User: What surface does this nanobody cover on its target, the crossover junction endodeoxyribonuclease RuvC from an unclassified Microgenomates group organism?

Target: MIVLGIDPGTANVGVGVVEKNGKGYQLIHHTCITTEPSEATADRLRFIYESLTKIISQYQPKMVILESLFFAINARSAMAVGKAMGAITLASSNLDIPVVEYTPLQIKKYLCGYGRAKKPEIQKKVMELLKLPKIPRPQHAADALAVALTFFENKSKNTAKT

Starting nanobody: QVQLQESGGGLVQAGGSLRLSCAASERISSFKALGWFRQGPGKEREFAAAIFRKTGYTYYADSVKGRFTISRDNDKNTVYLQMNSLKPDDTAVYYCAASTSNYFQPADWADDFDYWGQGTQVTVSS

Predicted complex (target, then binder):
């Protein structure tokens, strides 16, 4: 069972492809879709859309897992990331692949057991689950793998409260 | 106006099986996702299972995984929930649901489903 995790951005869109085999996980692919700030916004969004369409078509994931926008970004950056998330969602929707969205808090909570986990802890968990000697590069791709793994690690230790 | 109607509920002993059916007034192939939810006595309604239109992928809550199977038959315009190895904790009203969206937030699955059946009671005795 294959899922595709996405760390959204404009200049850097992280992509991670993970397969679950029984109780184990396998890293299938990771990459980063890059655009330049000097390019026109529409051309950057088109490139993100086209690149993601190719990746989804190639790996045929059952789900696309998207990290939601984090409010701490300034207003200009938040709008730019929001446009990229629209292009990403459209690419998945045009291929009729369902999208599941997690907040950064949910990703931390599901992978590390609490919402205040720091990035090195998340990275360590990704390495452990995928049985890797080092965290994959670039960083955005590693973050996208964390997003993908959250879908499979979304088991609660609580008793279905809130 | 979309209408969903569940059937097949009833009383069963622990370890038994039931198959729930959900008939739709519109073609089930027009929905992006079809699902089952349940509400036990004194509990909040919870997600049980979903099937996605294009991928045919089935997703289950941990509490039912391996025991329950969601399926669909587009020709009969029906969604099914096969429930095996039933436990007293499975006692609930079971709801069929449909979504026109392929965008979900798993902490609140129910918020992303647009149409709901009236529910069918399943009671599992010890």
């Amino acid at each position: 069972m294959i899922v595709l995790g996405i760390d959204p951005g404009t200049a850097n869109v992280g992509v991670g492809v993970v397969e679950k085999n029984g109780k184990g996980y396998q890293l299938i692919h990771h990459t980063c879709i890059t655009t330049e700030p000097s390019e026109a916004t529409a051309d950057r969004l088109r490139f993100i859309y086209e690149s993601l369409t190719k990746i989804i078509s190639q790996y045929q994931p059952k789900m696309v897992i998207l990290e939601s926008l984090f409010f701490a970004i300034n207003a200009r950056s938040a709008m730019a990331v929001g446009k990229a998330m629209g292009a990403i969602t459209l690419a998945s929707s045009n291929l009729d692949i369902p999208v599941v969205e997690y907040t950064p808090l949910q990703i931390k909570k599901y992978l590390c057991g609490y919402g205040r986990a720091k990035k090195p802890e998340i990275q360590k968990k990704v390495m452990e689950l995928l049985k890797l000697p080092k965290i994959p590069r670039p960083q955005h791709a590693a973050d996208a793998l964390a997003v993908a793994l959250t879908f499979f690690e979304n088991k609660s230790k609580n008793t279905a409260k809130t | 106006q979309v209408q969903l109607q569940e059937s097949g509920g009833g009383l069963v002993q622990a370890g038994g099986s039931l198959r729930l059916s959900c008939a739709a007034s519109e073609r089930i192939s027009s929905f992006k996702a079809l699902g089952w939810f349940r509400q036990g006595p004194g509990k909040e309604r919870e997600f049980a299972a979903a099937i996605f239109r294009k991928t045919g992928y089935t997703y289950y809550a941990d509490s039912v995984k391996g025991r329950f199977t969601i399926s669909r038959d587009n020709d009969k315009n029906t969604v099914y929930l096969q429930m095996n190895s039933l436990k007293p904790d499975d006692t609930a009203v079971y709801y069929c649901a449909a979504s026109t969206s392929n965008y979900f937030q798993p902490a609140d699955w129910a918020d992303d489903f647009d149409y709901w059946g009236q529910g069918t009671q399943v009671t599992v005795s010890s």

Model: It covers the target's V99 to Y102 strand, the preceding loop with D96 and P98, and a neighboring patch including M1, K62, M63 and F151. The binder's CDR3 pairs with that strand through backbone hydrogen bonds, CDR2 lays aromatic rings on the patch, and binder K32 and R53 form salt bridges with target D96. Numbering is sequential along each chain, without an antibody scheme. All structures and binding effects here are computed and have not been tested experimentally.

User: How does K54G with F104Y and P106M look for binding?

Model: Promising: predicted binding improves, and this mutant becomes the baseline. Binder M106 keeps proline's packing against target V100 and Y102 and adds a backbone hydrogen bond with E101, plausibly because it has the amide hydrogen that proline lacks. Binder Y104 gains contact with target P98, while G54 only grazes target D96. The three contributions cannot be separated here.

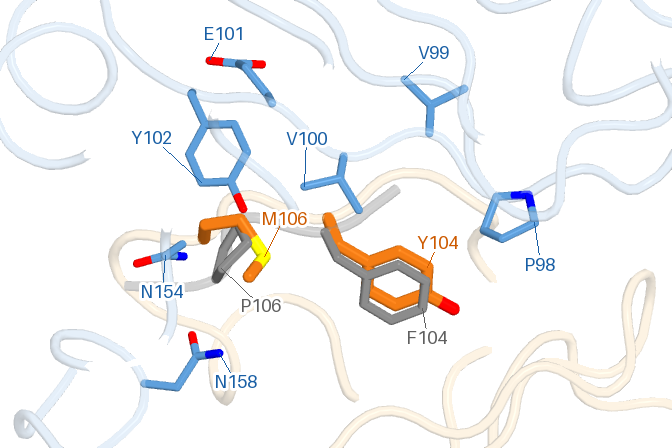
Binder P106M and F104Y are shown by target P98 to Y102, with old side chains gray, new ones orange and target residues blue. The close-ups each come from a single predicted structure, whose polar contacts are dashed; the description keeps to bonds found in a majority of the models.

User: Is the R53P, Y57F and D108E mutant expected to keep, gain or lose binding?

Model: It is likely to lose a great deal. Binder P53 gives up the salt bridge to target D96, and binder Y104 comes off target P98. In the binder, F57 keeps tyrosine's partners and position 108 still has no stable contact, so I suspect the lost charge or proline's rigidity.

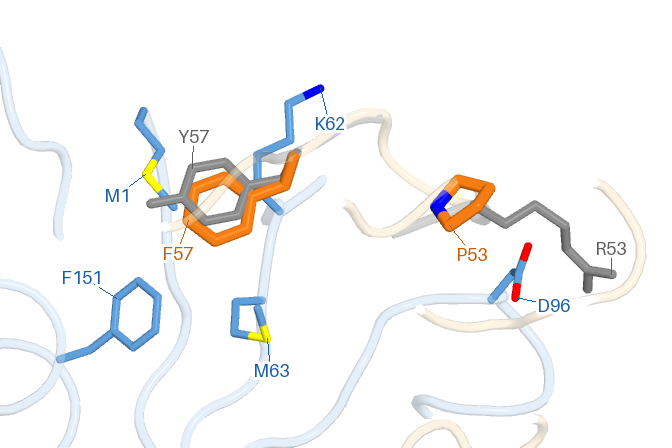
Binder Y57F and R53P are shown with target M1, K62, M63, D96 and F151.

User: Does G54R with Y104F render the binder more or less effective?

Model: Much less effective, by prediction. Binder R54 rests against target D96, and binder Q105 gains a hydrogen bond to target E101. Binder F104 keeps the strand pairing but loses target P98. That loss or the bulk at 54 may outweigh the new contacts.

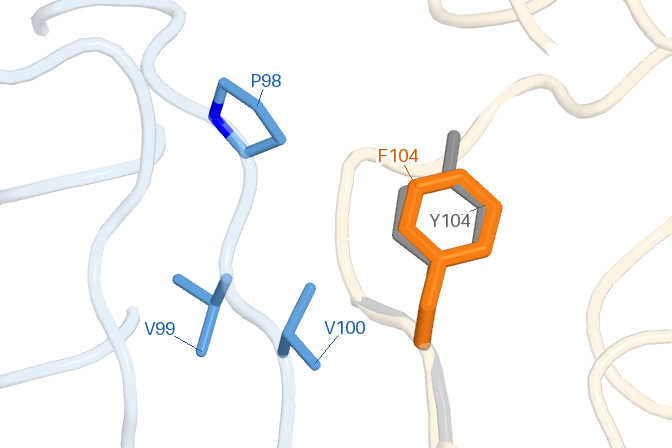
Binder Y104F is shown beside target P98, V99 and V100.

User: What's the binding verdict on T55K with Y104E?

Model: Unfavorable: far weaker predicted binding. In the baseline, binder T55 lies against target K62 and I97, and binder Y104 against target P98. The mutant cannot be placed reliably, so its contacts are unknown. Lysine beside lysine, or a carboxylate on a nonpolar surface, could each be costly.

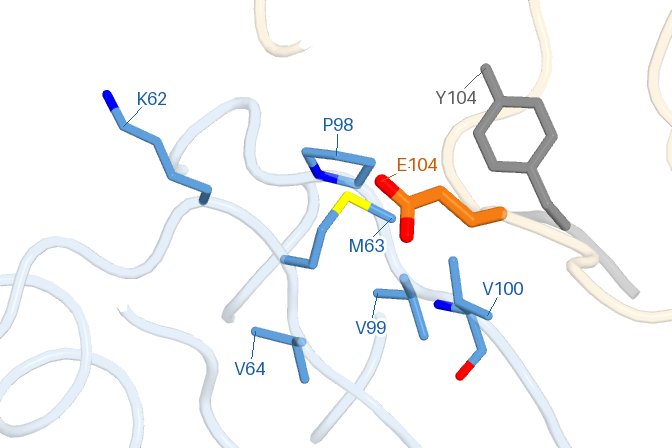
Binder Y104E, laid onto the baseline's pose, is shown with target K62 to V64 and P98 to V100.

User: What is the expected affinity change for G54R with D108T?

Model: A large predicted decrease. Binder R54 reaches beyond glycine to touch target D96 and I97 and hydrogen-bond to Q60, but binder Y104 loses target P98. Binder position 108 remains unengaged. Both G54R mutants fare badly, suggesting that arginine here disturbs the fit, though neither isolates it.

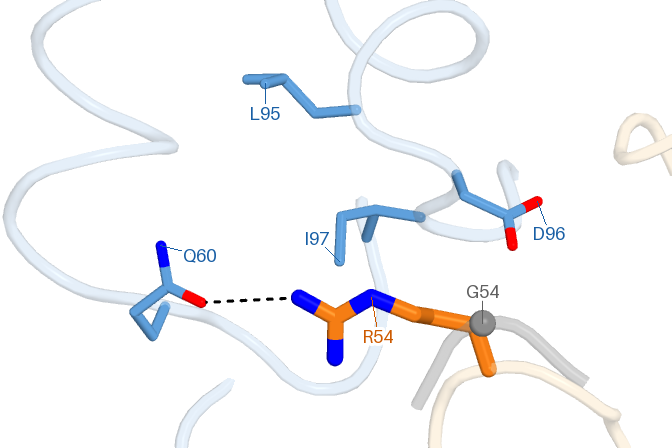
Binder G54R is shown with target Q60, L95, D96 and I97.

User: How does T58E with D108N look for binding?

Model: Promising: modeled binding improves, and both mutations join the baseline. Neither binder position touches the target consistently, before or after, so contacts do not explain the gain. Moving a negative charge from CDR3 to CDR2 might help indirectly.

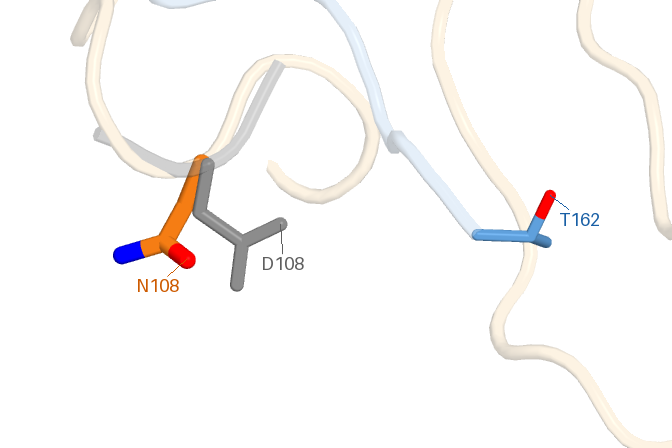
Binder D108N is shown with target T162.

User: Should T100R, N102S and W109L together keep, gain or lose binding?

Model: They are predicted to keep it about level, so the baseline stands. Binder S102 retains the backbone bond with target V99 but trades asparagine's contacts with D96 and P98 for a hydrogen bond to S93. Binder K32 also switches from target D96 to S93, and the new bonds may offset the losses. Binder positions 100 and 109 make no lasting contact in either form.

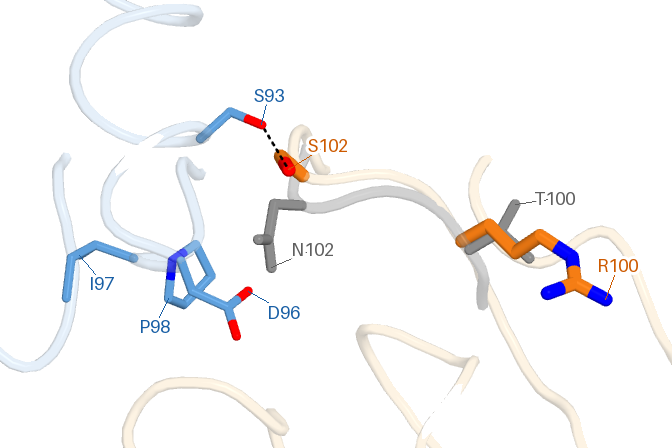
Binder N102S and T100R are shown with target S93 and D96 to P98.

User: Does Y59G with Y104R make the binder more or less effective?

Model: Far less effective in the model. Glycine removes the binder ring that rests on target F151. Binder R104 keeps the strand pairing but meets target V100 instead of P98, and the binder shifts position. Losing two aromatic supports may unseat it.

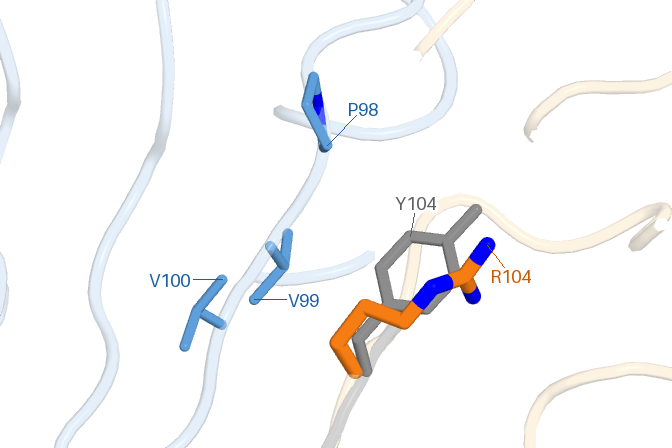
Binder Y104R is shown beside target P98, V99 and V100.

User: What's the verdict on N102S, Q105S and D112S?

Model: Unfavorable: weaker predicted binding. Binder S102 and K32 again turn from target D96 to S93. Binder position 105 only brushes target E101 either way, and binder 112 has no stable partner. The same switch appears earlier without a net penalty, so the contacts leave this decline unexplained.

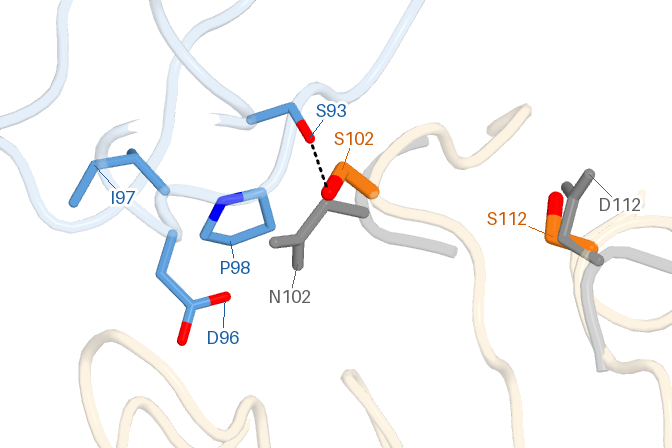
Binder N102S and D112S are shown with target S93 and D96 to P98.

User: What affinity change is expected for K32N with Y103F?

Model: A large computed decrease. Binder N32 loses the salt bridge to target D96. Binder F103, lacking the hydroxyl, loses the hydrogen bond to target E101 as well as contact with L66. The binder moves, and its N102 bonds to the backbone of target I97 in place of D96. Either lost polar link could contribute.

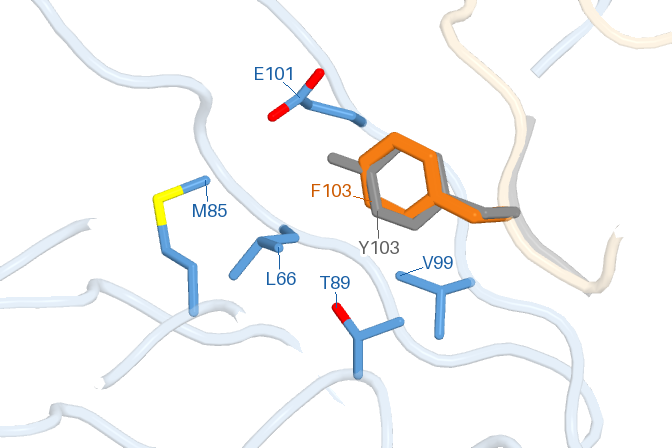
Binder Y103F is shown among target L66, M85, T89, V99 and E101.

User: How does G54K with M106P look?

Model: Poor: predicted binding deteriorates. Both restore starting residues. Binder K54 regains contact with target D96, but binder P106 loses the backbone bond with target E101, and binder T55 loses its bond to the backbone of target K62. This supports G54 and M106 as a pair, without dividing the credit.

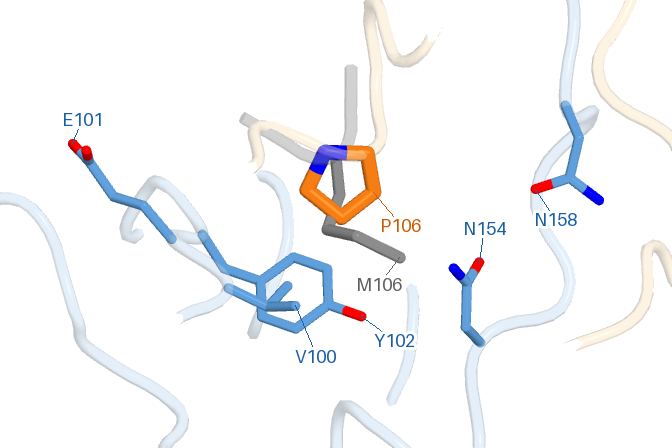
Binder M106P is shown with target V100 to Y102, N154 and N158.

User: Is F52L with M106D expected to keep, gain or lose binding?

Model: It is expected to lose heavily. In the baseline, binder F52 covers target M63 and P98, and binder M106 covers target V100 and Y102. No dependable arrangement emerges for the mutant, so I can only infer that a smaller side chain and a charged one suit these nonpolar surfaces poorly.

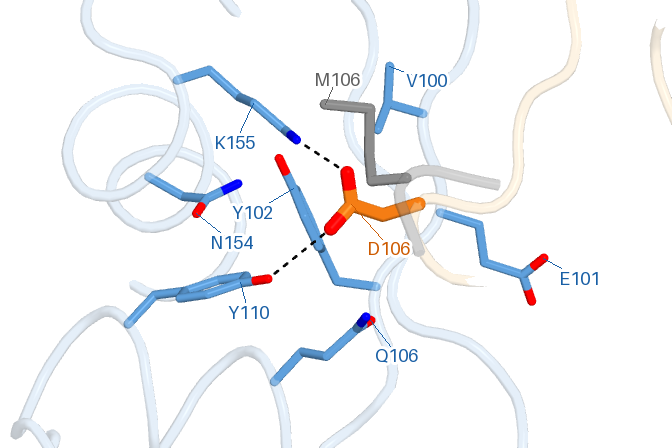
Binder M106D is shown with target V100 to Y102, Q106, Y110, N154 and K155.

User: Does K32Y with N102S render the binder more or less effective?

Model: Much less effective, as modeled. Binder Y32 merely skims target D96, ending the salt bridge. Binder S102 keeps only its backbone bond with target V99, and binder M106 loses its bond with target E101. Unlike the other N102S mutants, this one gains no bonds to target S93, which may explain the steeper fall.

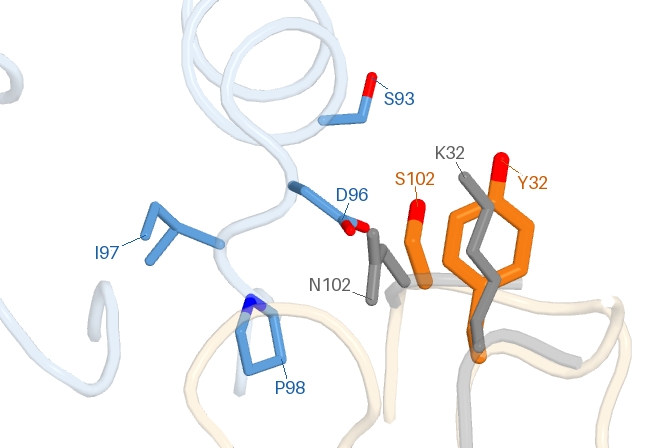
Binder N102S and K32Y are shown with target S93 and D96 to P98.

User: What's the binding verdict on Y59I with Y104L?

Model: Unfavorable: much weaker computed binding. Binder I59 still touches target F151, and binder L104 keeps the strand pairing but loses target P98. Binder K32 also loses its salt bridge, while W109 gains contact with target V100. Backbone pairing alone seems insufficient.

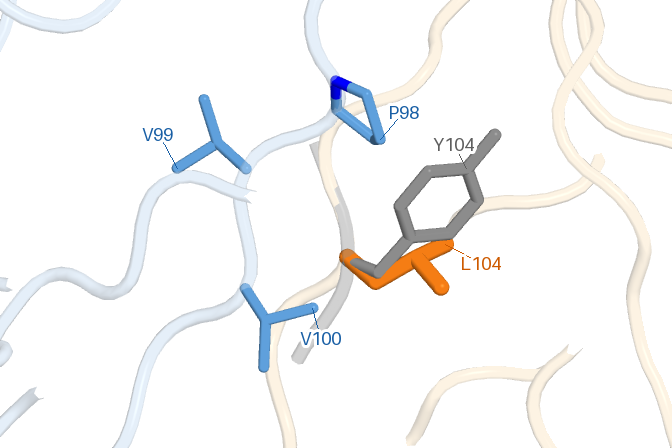
Binder Y104L is shown beside target P98, V99 and V100.

User: What is the expected affinity change for Y57L with Y103M?

Model: A predicted decrease. Binder L57 keeps target M1 and K62 but loses M63 and F151. Binder M103 still touches target E101 but loses the hydrogen bond to it, along with packing on L66, T89 and V99. These side chains apparently cannot cover what the rings do.

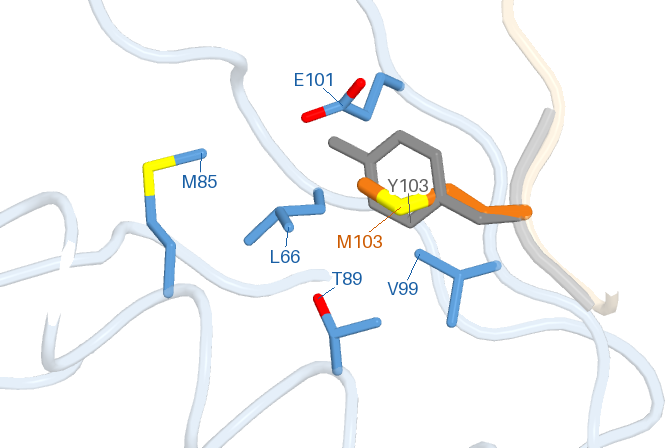
Binder Y103M is shown among target L66, M85, T89, V99 and E101.

User: Which design comes out best, and what does this target want from a binder?

Model: The best carries K54G, T58E, F104Y, P106M and D108N. Its predicted binding is far better than the starting nanobody's, with moderate confidence in the modeled interface.

Final nanobody: QVQLQESGGGLVQAGGSLRLSCAASERISSFKALGWFRQGPGKEREFAAAIFRGTGYEYYADSVKGRFTISRDNDKNTVYLQMNSLKPDDTAVYYCAASTSNYYQMANWADDFDYWGQGTQVTVSS

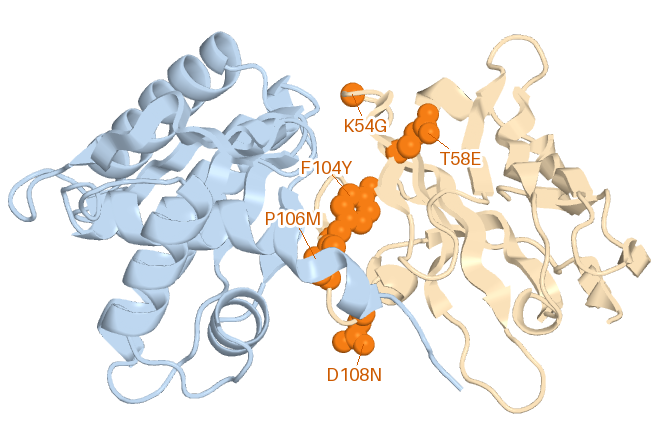
The final complex is shown with the target pale blue, the binder pale orange and side chains that differ from the start as orange spheres.

The predictions favor a CDR3 whose backbone at 102, 104 and 106 pairs with target V99 and E101. Around that pairing, they favor binder Y103 for packing and a hydrogen bond to target E101, binder Y104 against target P98, and binder M106 over target V100 and Y102. The binder's aromatic F52, Y57 and Y59 cover the target's M63, P98 and F151 surface, while its positive K32 and R53 and polar N102 meet target D96. Small G54 and T55 suit the binder's CDR2, and its E58 and N108 are favored together for unclear reasons.

The predictions argue against arginine at binder 54, proline at 53 or 106, charges at 55, 104 or 106, and replacing the interface rings. Because every mutant combines mutations, each preference at a single position remains an inference.